Designing a nanobody against a DUF2914 protein

An aromatic phenylalanine on one of the target's strands sits in the middle of the site studied here. The target is a DUF2914 domain-containing protein from Deferribacterales, possibly one domain of it, and the binder is a nanobody. Every structure and outcome below is a computed prediction, with no laboratory measurement of affinity behind it.

Target sequence: MKKAFLVFLAVLLMTNLAHAQTKVSRIVVTTGIENKEPADNVSTVGGGMQDIYCFTEIQTDEYPTEITHIWIHEKNIEAEVKLFIGSPKWRTYSSKTISPDKTGEWKVEIYAQSGQLIDSVDFKVNEQ

Starting nanobody: EVQLVESGGGLVQAGGSLRLSCVASGIGYVLDFTAWYRQPPGNERDWVATIQDHRLNYADSVKGRFTVSRDNAKNTLYLQMNSLEPEDTATYYCWDAEERIWGQGTLVTVSS

Backbone model:
């Protein structure tokens, strides 16, 4: 009697905990966005480039929600961009103007609204 | 304490137009990142449009028919709906990203 009740309660709690999931299905560093899609897919860019984009396609069963793109240069945070996710499958992007002297290793980390790191992508900015 | 109140819903014939309003109380910049959703009878809440800073985005099903605008002086978000179709029948909600709150909704019924 009491064991069956406790099992039902635990199952209800576990189903609630497993309810929300946000994932990155595509992540692309690109030099431009055209028609809501990345124009290219780059891992290295030249020093003359001013704007770089991070494109993400999100799948979620918890919407509306937000994700955060955190832009990092050589372990220093350069930008933190909150992005709206309005549907189960959602495309969005952020951009960063890269100063010519900010060469070297870059990373964009993608965080769910919970604060969980859900993906990341690296790219490199070459010297001119 | 921030509240969102939608208005402007009603019964309209197919091909008609309605303008919905969403008024925010207490916080003027709350509408910098806001959205319209709709919930058709017996269905889940669907995204309609977003205004984020100066960027406007629309669901494909409403592009060219619906227009979002904002009057910051009145803390009001508008949804102009033209060329209405029976499948536009729904309760329309506004949503604010900063406070993560919904309005109570306004019913739009489009008769065939």
């Amino acid at each position: 009697m009491k064991k069956a009740f406790l099992v039902f309660l635990a199952v209800l709690l576990m189903t609630n905990l497993a309810h929300a999931q946000t994932k990155v299905s595509r992540i692309v560093v690109t030099t431009g966005i055209e028609n809501k899609e990345p124009a290219d897919n780059v891992s290295t860019v030249g020093g003359g480039m001013q704007d770089i984009y991070c494109f993400t396609e999100i799948q979620t069963d918890e919407y509306p929600t937000e994700i955060t793109h955190i832009w990092i240069h050589e372990k220093n945070i350069e930008a933190e961009v909150k992005l709206f996710i309005g549907s189960p499958k959602w495309r969005t992007y952020s951009s960063k103007t890269i100063s010519p002297d900010k060469t070297g290793e870059w990373k964009v980390e993608i965080y769910a609204q919970s604060g969980q790191l859900i993906d990341s992508v690296d790219f490199k900015v070459n010297e001119q | 304490e921030v509240q969102l109140v939608e208005s402007g819903g009603g019964l309209v014939q197919a091909g008609g137009s309605l303008r919905l309003s969403c008024v925010a109380s207490g916080i003027g910049y709350v509408l910098d990142f806001t959205a319209w959703y709709r919930q058709p009878p017996g269905n889940e809440r669907d995204w309609v449009a977003t205004i984020q800073d100066h960027r406007l985005n629309y669901a494909d099903s409403v592009k060219g028919r619906f227009t979002v605008s904002r009057d910051n002086a009145k803390n009001t978000l508008y949804l102009q709906m033209n060329s209405l179709e029976p499948e536009d029948t729904a309760t329309y909600y506004c949503w604010d990203a900063e406070e993560r709150i919904w309005g109570q909704g306004t019913l739009v019924t489009v008769s065939s």

Numbering runs sequentially along each chain, not by an antibody scheme. At the start, the binder's Phe33, Ala35, Tyr37, Trp47, Thr50 and Trp95 surround the target's Phe84. Binder Tyr37, Trp95 and Trp102 also meet target Pro64, Trp47 reaches target Trp90, and Arg100 rests against target Gln113. Each candidate carries mutations in the binder and is compared with the baseline, the best design so far.

1. Q: What happens with lysine in place of Thr50, in CDR2? A: The candidate ranks worse, and the baseline stays. Threonine sits against the target's Phe84, whereas the lysine version cannot be placed reliably on the target. A long, charged side chain is probably hard to accommodate in this nonpolar cluster.

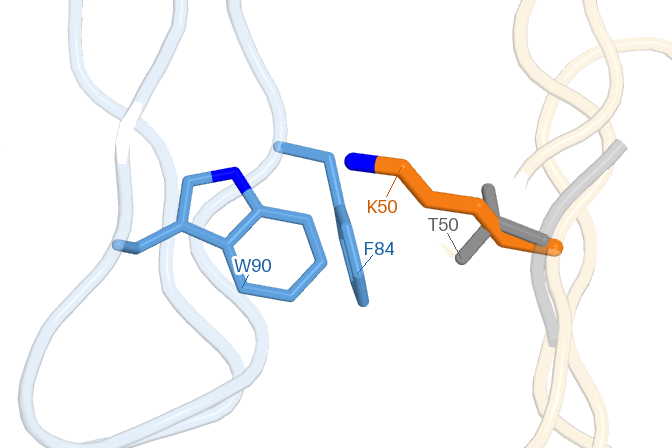
Lysine in place of Thr50, overlaid on the earlier pose near target Phe84 and Trp90, with the old side chain gray, the new one orange and target residues blue. Dashes in these pictures mark polar contacts in a single prediction; the text goes by what most predictions agree on, which may be fewer bonds.

2. Q: What about glycine in place of Asp53 in CDR2, with lysine in place of Arg100 in CDR3? A: The score is about level, so neither is kept. Position 53 has no lasting contact either way. Lysine retains the positive charge at 100 but only grazes the target's Gln113, suggesting that arginine's closer contact contributes little.

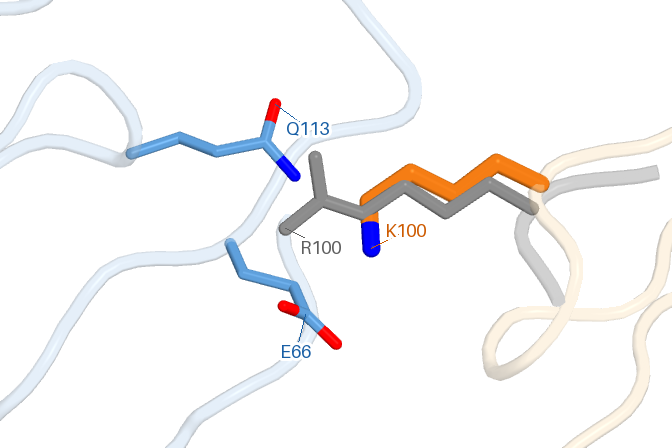
Lysine in place of Arg100, with target Glu66 and Gln113.

3. Q: How does lysine in place of Phe33, in CDR1, fare? A: It is inferior by the score and is dropped. Phenylalanine lies against the target's Phe84, and with lysine no dependable binding geometry emerges. As at position 50, the likely trouble is a charge where the target presents a nonpolar ring.

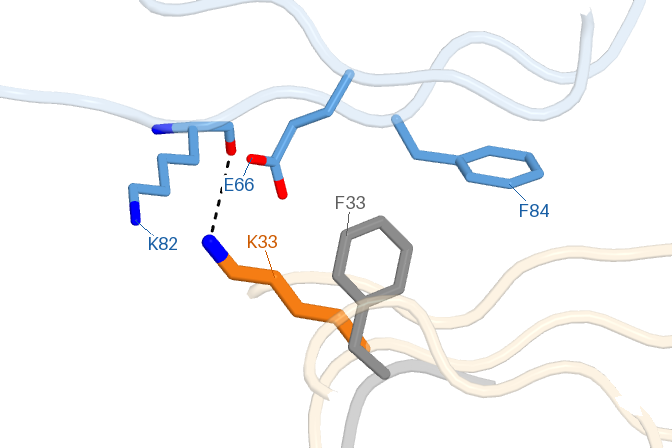
Lysine in place of Phe33, with target Glu66, Lys82 and Phe84.

4. Q: What follows from asparagine in place of Ala97 and lysine in place of Glu98, both in CDR3? A: The pair scores above the baseline, and both mutations are carried forward. Alanine brushes the target's Glu66, and asparagine lightly touches both that residue and Gln113. Position 98 makes no persistent contact before or after. Reversing its charge might suit the acidic Glu66 from a distance, but these faint contacts do not explain the gain or show which mutation supplies it.

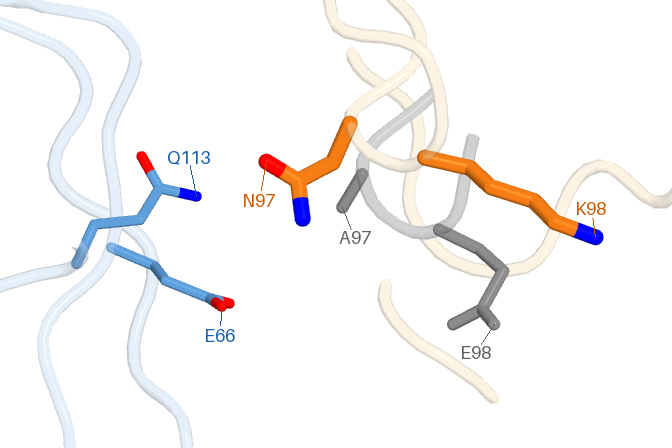
Asparagine in place of Ala97 and lysine in place of Glu98, with target Glu66 and Gln113.

5. Q: And leucine in place of Phe33, in CDR1? A: This is computed to be favorable and joins the baseline. Leucine preserves the contact with the target's Phe84 and adds one with its Glu66. As the only mutation, it earns the credit. An aromatic ring is evidently unnecessary here, and a smaller, branched hydrocarbon may fit the space better.

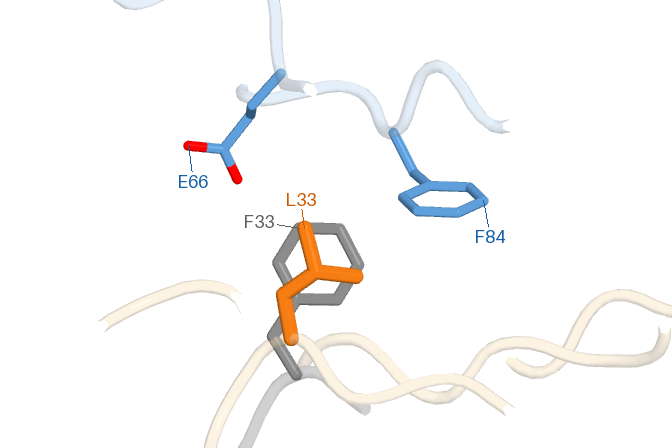
Leucine in place of Phe33, with target Glu66 and Phe84.

6. Q: What comes of phenylalanine in place of Tyr29 in CDR1, with aspartate in place of Asn57 in CDR2? A: The candidate ranks better and becomes the baseline. Neither residue at 29 engages the target. Asn57 has no regular partner either, but aspartate forms a salt bridge with the target's Lys36, a plausible source of the gain, though it is not tested alone. In this new model, binder Leu33 and Asn97 lie against target Phe84, while binder Tyr37 touches target Tyr63 and the backbone of binder Arg45 hydrogen-bonds to it.

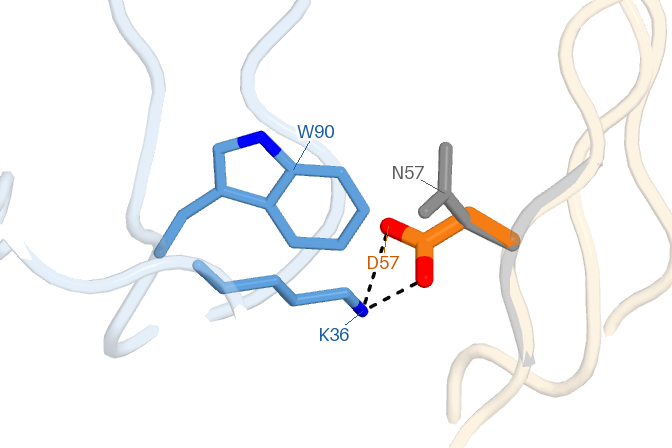
Aspartate in place of Asn57, with target Lys36 and Trp90 and the old binder overlaid on the new pose.

7. Q: What is the effect of tryptophan in place of Leu33 in CDR1, with tyrosine in place of Arg100 in CDR3? A: The pair scores far below the baseline and is discarded. Tryptophan meets the target's Glu66 and Lys82 instead of Phe84. Tyrosine hydrogen-bonds to target Gln113, which arginine only skims. Binder Trp47 and Gln52 gain contacts, but Asn97 leaves target Phe84 and Arg45 loses its bond to target Tyr63. Tryptophan may be too bulky, although either mutation could be responsible.

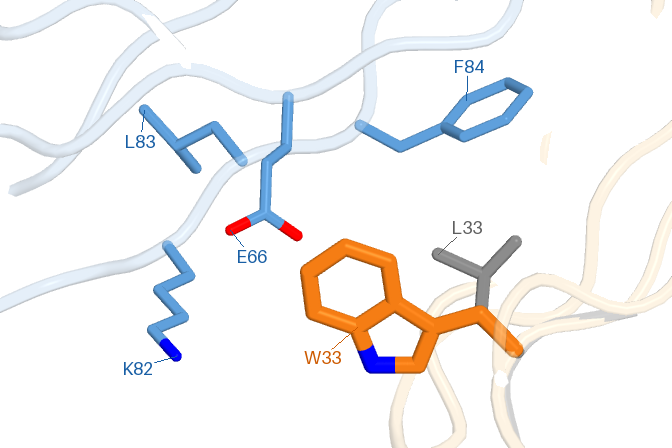
Tryptophan in place of Leu33, with target Glu66, Lys82, Leu83 and Phe84 and the old binder overlaid on the new pose.

8. Q: How about methionine in place of Leu33 in CDR1, with lysine in place of Tyr58 in CDR2? A: The ranking is essentially unchanged, and the baseline stands. Methionine keeps the target's Phe84 and extends to its Glu66, Lys82 and Leu83. Lysine gives up tyrosine's light touch on target Lys36. Binder Ala35, Tyr37 and Trp47 close on Phe84, while Asn97 leaves it and the contacts with target Tyr63 disappear. A flexible nonpolar residue seems tolerable at 33, with gains and losses perhaps cancelling.

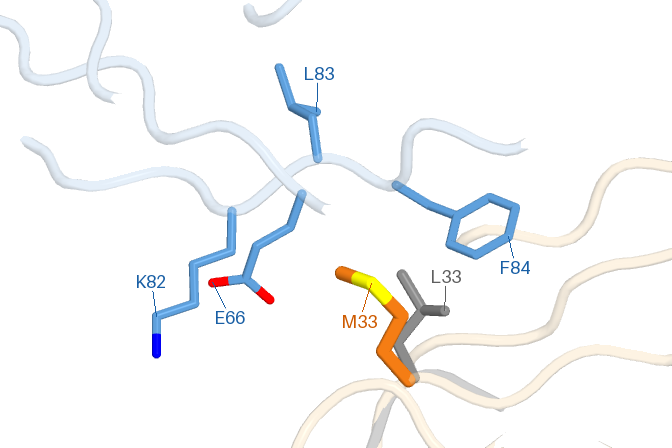
Methionine in place of Leu33, with target Glu66, Lys82, Leu83 and Phe84 and the old binder overlaid on the new pose.

9. Q: Where do valine in place of Asp57 and leucine in place of Tyr58, both in CDR2, leave the design? A: It ranks far worse, and neither is adopted. Both the salt bridge and the faint tyrosine contact with the target's Lys36 vanish, and the new hydrocarbons find no partner. Binder Asn97 gains a hydrogen bond to target Glu66, apparently too little to compensate. The lysine seems to need a charged partner.

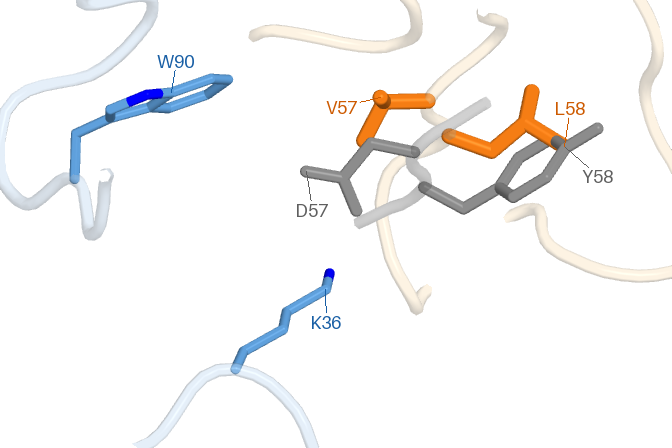
Valine in place of Asp57 and leucine in place of Tyr58, with target Lys36 and Trp90.

10. Q: What does phenylalanine in place of both Asn97 and Arg100, in CDR3, do? A: It is computed to be strongly unfavorable and is set aside. Phe97 spreads beyond the target's Phe84 to Glu66, Lys82 and Leu83, and Phe100 settles against target Glu66 and Gln113. Binder Tyr37 gains target Phe84, but both it and Arg45 lose target Tyr63. The rings may crowd charged groups without pairing with them, so broader contact need not improve the predicted binding.

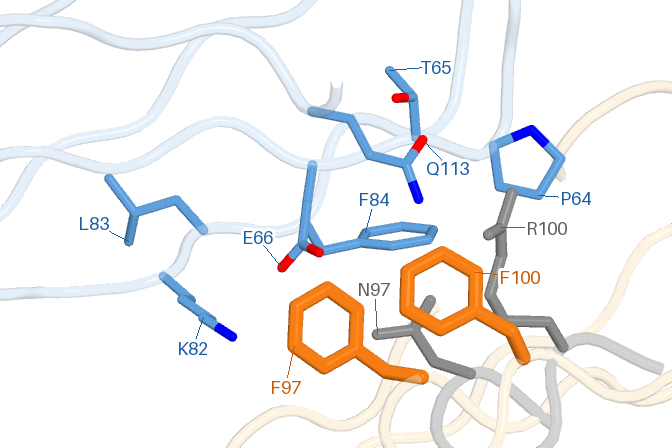
Phenylalanine in place of Asn97 and Arg100, with target residues including Glu66, Lys82, Phe84 and Gln113.

11. Q: What results from lysine in place of Asp57 in CDR2, with threonine in place of Arg100 in CDR3? A: The candidate scores below the baseline, which is retained. The salt bridge to the target's Lys36 gives way to a glancing contact with its Thr92, and threonine lacks arginine's slight reach to target Pro64 and Gln113. The binder repositions, bringing framework residues onto target Phe84 but losing target Tyr63. Replacing an attractive charge with a repulsive one probably contributes.

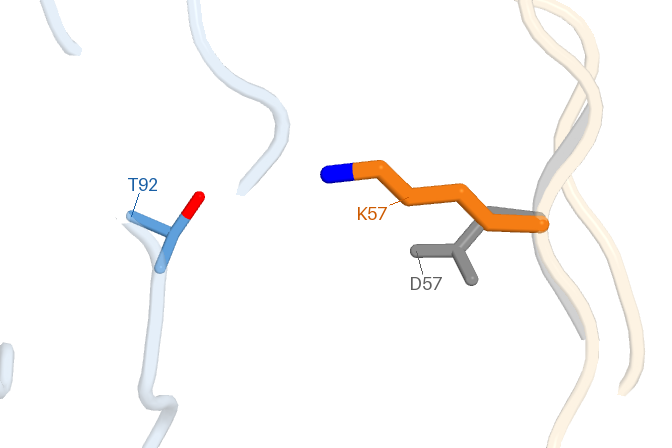
Lysine in place of Asp57, with target Thr92 and the old binder overlaid on the new pose.

12. Q: What happens with threonine in place of Gly28, in CDR1? A: The score hardly moves, and glycine stays. Neither residue holds a contact with the target, so this part of the loop appears to have room for a small side chain but nothing to gain from it.

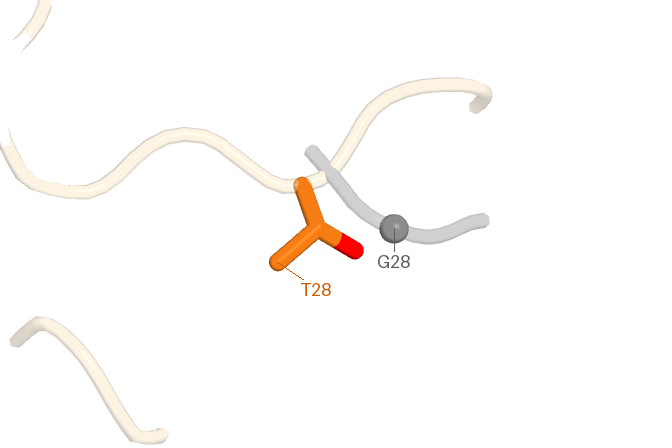
Threonine in place of Gly28, with no target residue near enough to be drawn.

13. Q: How do asparagine in place of Asp57 in CDR2 and alanine in place of Asn97 in CDR3 perform? A: Together they are far inferior by the score and are rejected. Both restore starting residues. Asparagine resembles aspartate in shape but lacks its charge, and the bridge to the target's Lys36 is lost. Ala97 trades target Phe84 for a backbone hydrogen bond to target Gln113. The binder moves, gaining framework contacts with Phe84 and releasing target Tyr63. The original residues seem less suitable, though their separate costs are unknown.

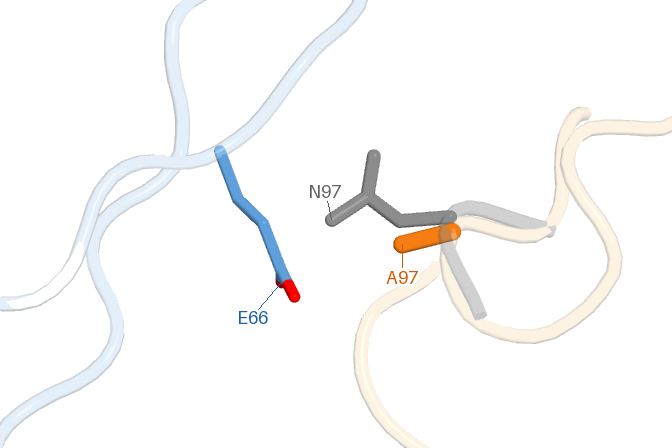
Alanine in place of Asn97, with target Glu66 and the old binder overlaid on the new pose.

14. Q: What about methionine in place of Trp95 and tryptophan in place of Asn97, both in CDR3? A: This ranks far worse and goes no further. In the baseline, Trp95 spans the target's Pro64 and Phe84, with Asn97 also against Phe84. The candidate has no trustworthy placement, suggesting that a large ring at 97 cannot stand in for one at 95.

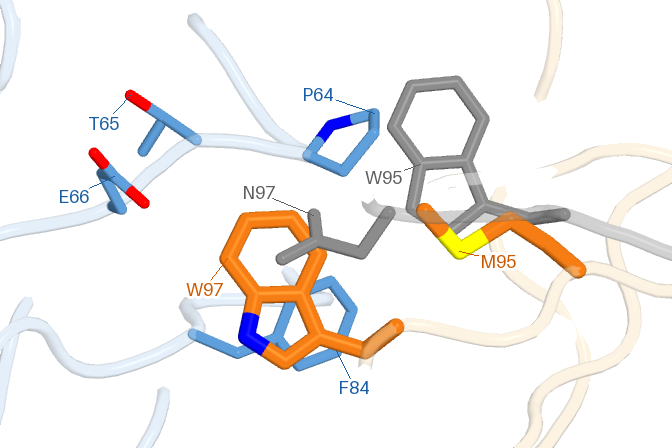
Tryptophan in place of Asn97 and methionine in place of Trp95, with target Pro64, Thr65, Glu66 and Phe84.

15. Q: And phenylalanine in place of both Trp95 and Asn97? A: The result falls far below the baseline, which is kept. The modelled complex is too uncertain to show what replaces the contacts with the target's Pro64 and Phe84. Position 95 remains aromatic, so the cause may be its smaller ring, the added bulk at 97, or both.

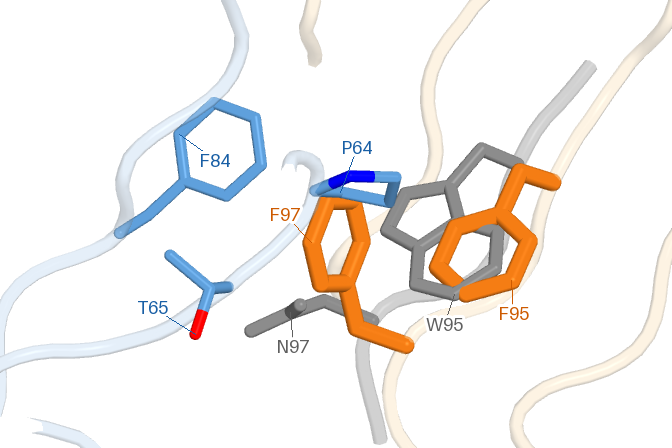
Phenylalanine in place of Asn97 and Trp95, with target Pro64, Thr65 and Phe84.

16. Q: What follows from asparagine in place of Tyr58 in CDR2, with alanine in place of Asn97 in CDR3? A: The pair is computed to be unfavorable and is not kept. Position 58 stops brushing the target's Lys36, and position 97 moves from target Phe84 to Glu66. Binder Ala35 and Tyr37 gain Phe84, but the contacts with target Tyr63 go. Binder Asp57 also loses its salt bridge despite being unchanged, so that pairing may depend on how other residues seat the nanobody.

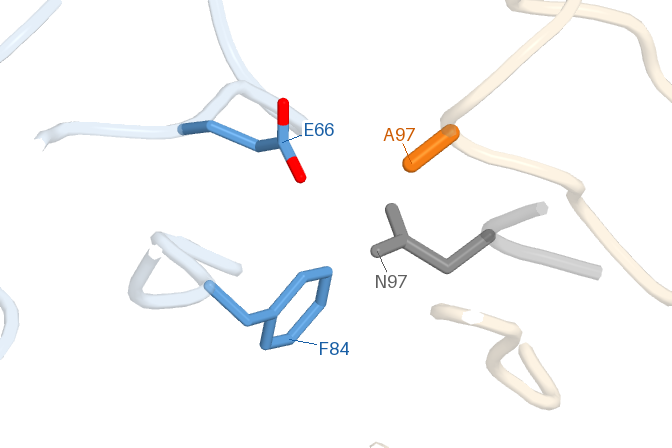
Alanine in place of Asn97, with target Glu66 and Phe84.

17. Q: How does the design fare with isoleucine in place of Trp95 and methionine in place of Asn97, in CDR3? A: It is much inferior by the score, leaving the baseline in place. No convincing arrangement is found to replace the one against the target's Pro64 and Phe84. Both new residues are nonpolar, so hydrophobicity alone seems insufficient, and tryptophan's broad, flat shape may matter.

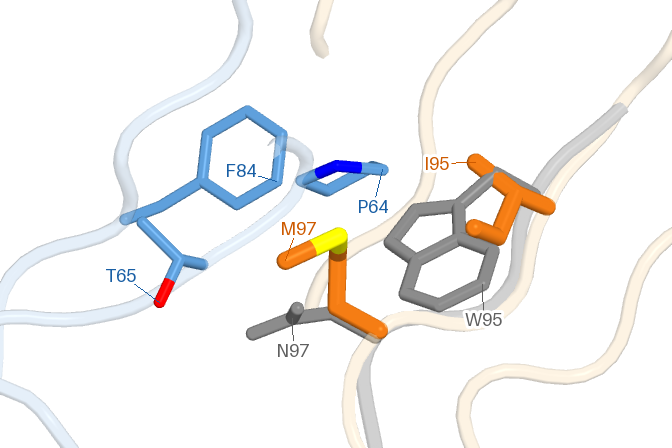
Methionine in place of Asn97 and isoleucine in place of Trp95, overlaid on the earlier pose near target Pro64, Thr65 and Phe84.

18. Q: What comes of aspartate in place of Tyr58 in CDR2, with methionine in place of Trp95 in CDR3? A: The candidate ranks worse and is not adopted. Asp58 takes over the salt bridge to the target's Lys36 from Asp57. Methionine keeps target Pro64 but misses Phe84. The binder settles differently, with Ala35 reaching target Phe84, Gln52 meeting target Lys82 and Leu83, and target Tyr63 released. Binding can thus be modelled without Trp95, but methionine seems to cover the patch less well.

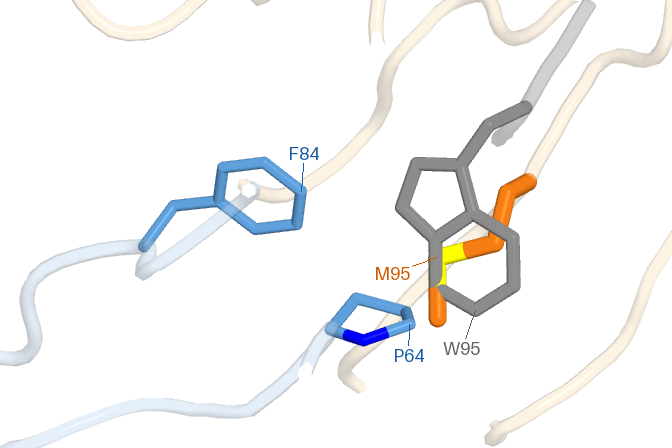
Methionine in place of Trp95, with target Pro64 and Phe84.

The best design overall is candidate 6, which carries Phe29, Leu33, Asp57, Asn97 and Lys98. It ranks far better than the start, and its predicted interface is moderately confident.

Final nanobody: EVQLVESGGGLVQAGGSLRLSCVASGIGFVLDLTAWYRQPPGNERDWVATIQDHRLDYADSVKGRFTVSRDNAKNTLYLQMNSLEPEDTATYYCWDNKERIWGQGTLVTVSS

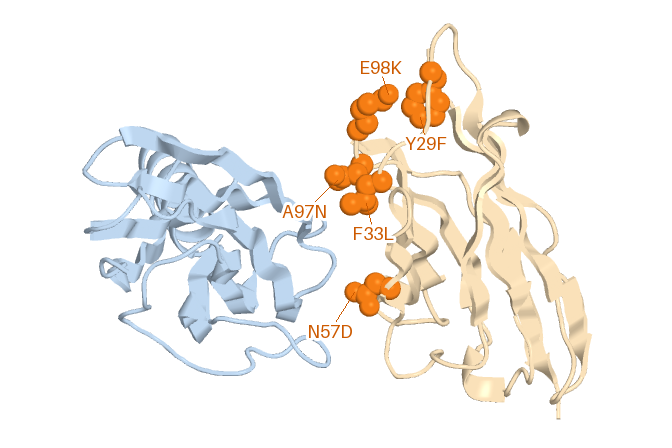
The whole final complex, with the target pale blue, the binder pale orange and side chains that differ from the start as orange spheres.

What does this target want? The predictions favor close, mostly nonpolar cover for its Phe84 and Pro64. On the binder, that means tryptophan at 95 spanning both, a medium-sized hydrophobic residue such as leucine at 33, and compact, polar asparagine at 97. At the target's Lys36 they favor an acidic partner, supplied by binder Asp57. Apart from position 33, these preferences rest on paired mutations.

The binder's framework, left unmutated, carries the rest. Tyr37 lies against target Tyr63, Pro64 and Gly86 and hydrogen-bonds to the Gly86 backbone. The backbone of Arg45 bonds to target Tyr63, Trp47 covers target Trp90, and Trp102 meets target Pro64. Binder Lys63 remains near the like-charged target Lys36.

The predictions weigh against lysine at binder positions 33 or 50, and against combinations that remove the acid at 57, replace Trp95, or put bulky residues at 97 or aromatic ones at 100. They favor a well-fitted arrangement around the target's Phe84 over simply touching more of its surface.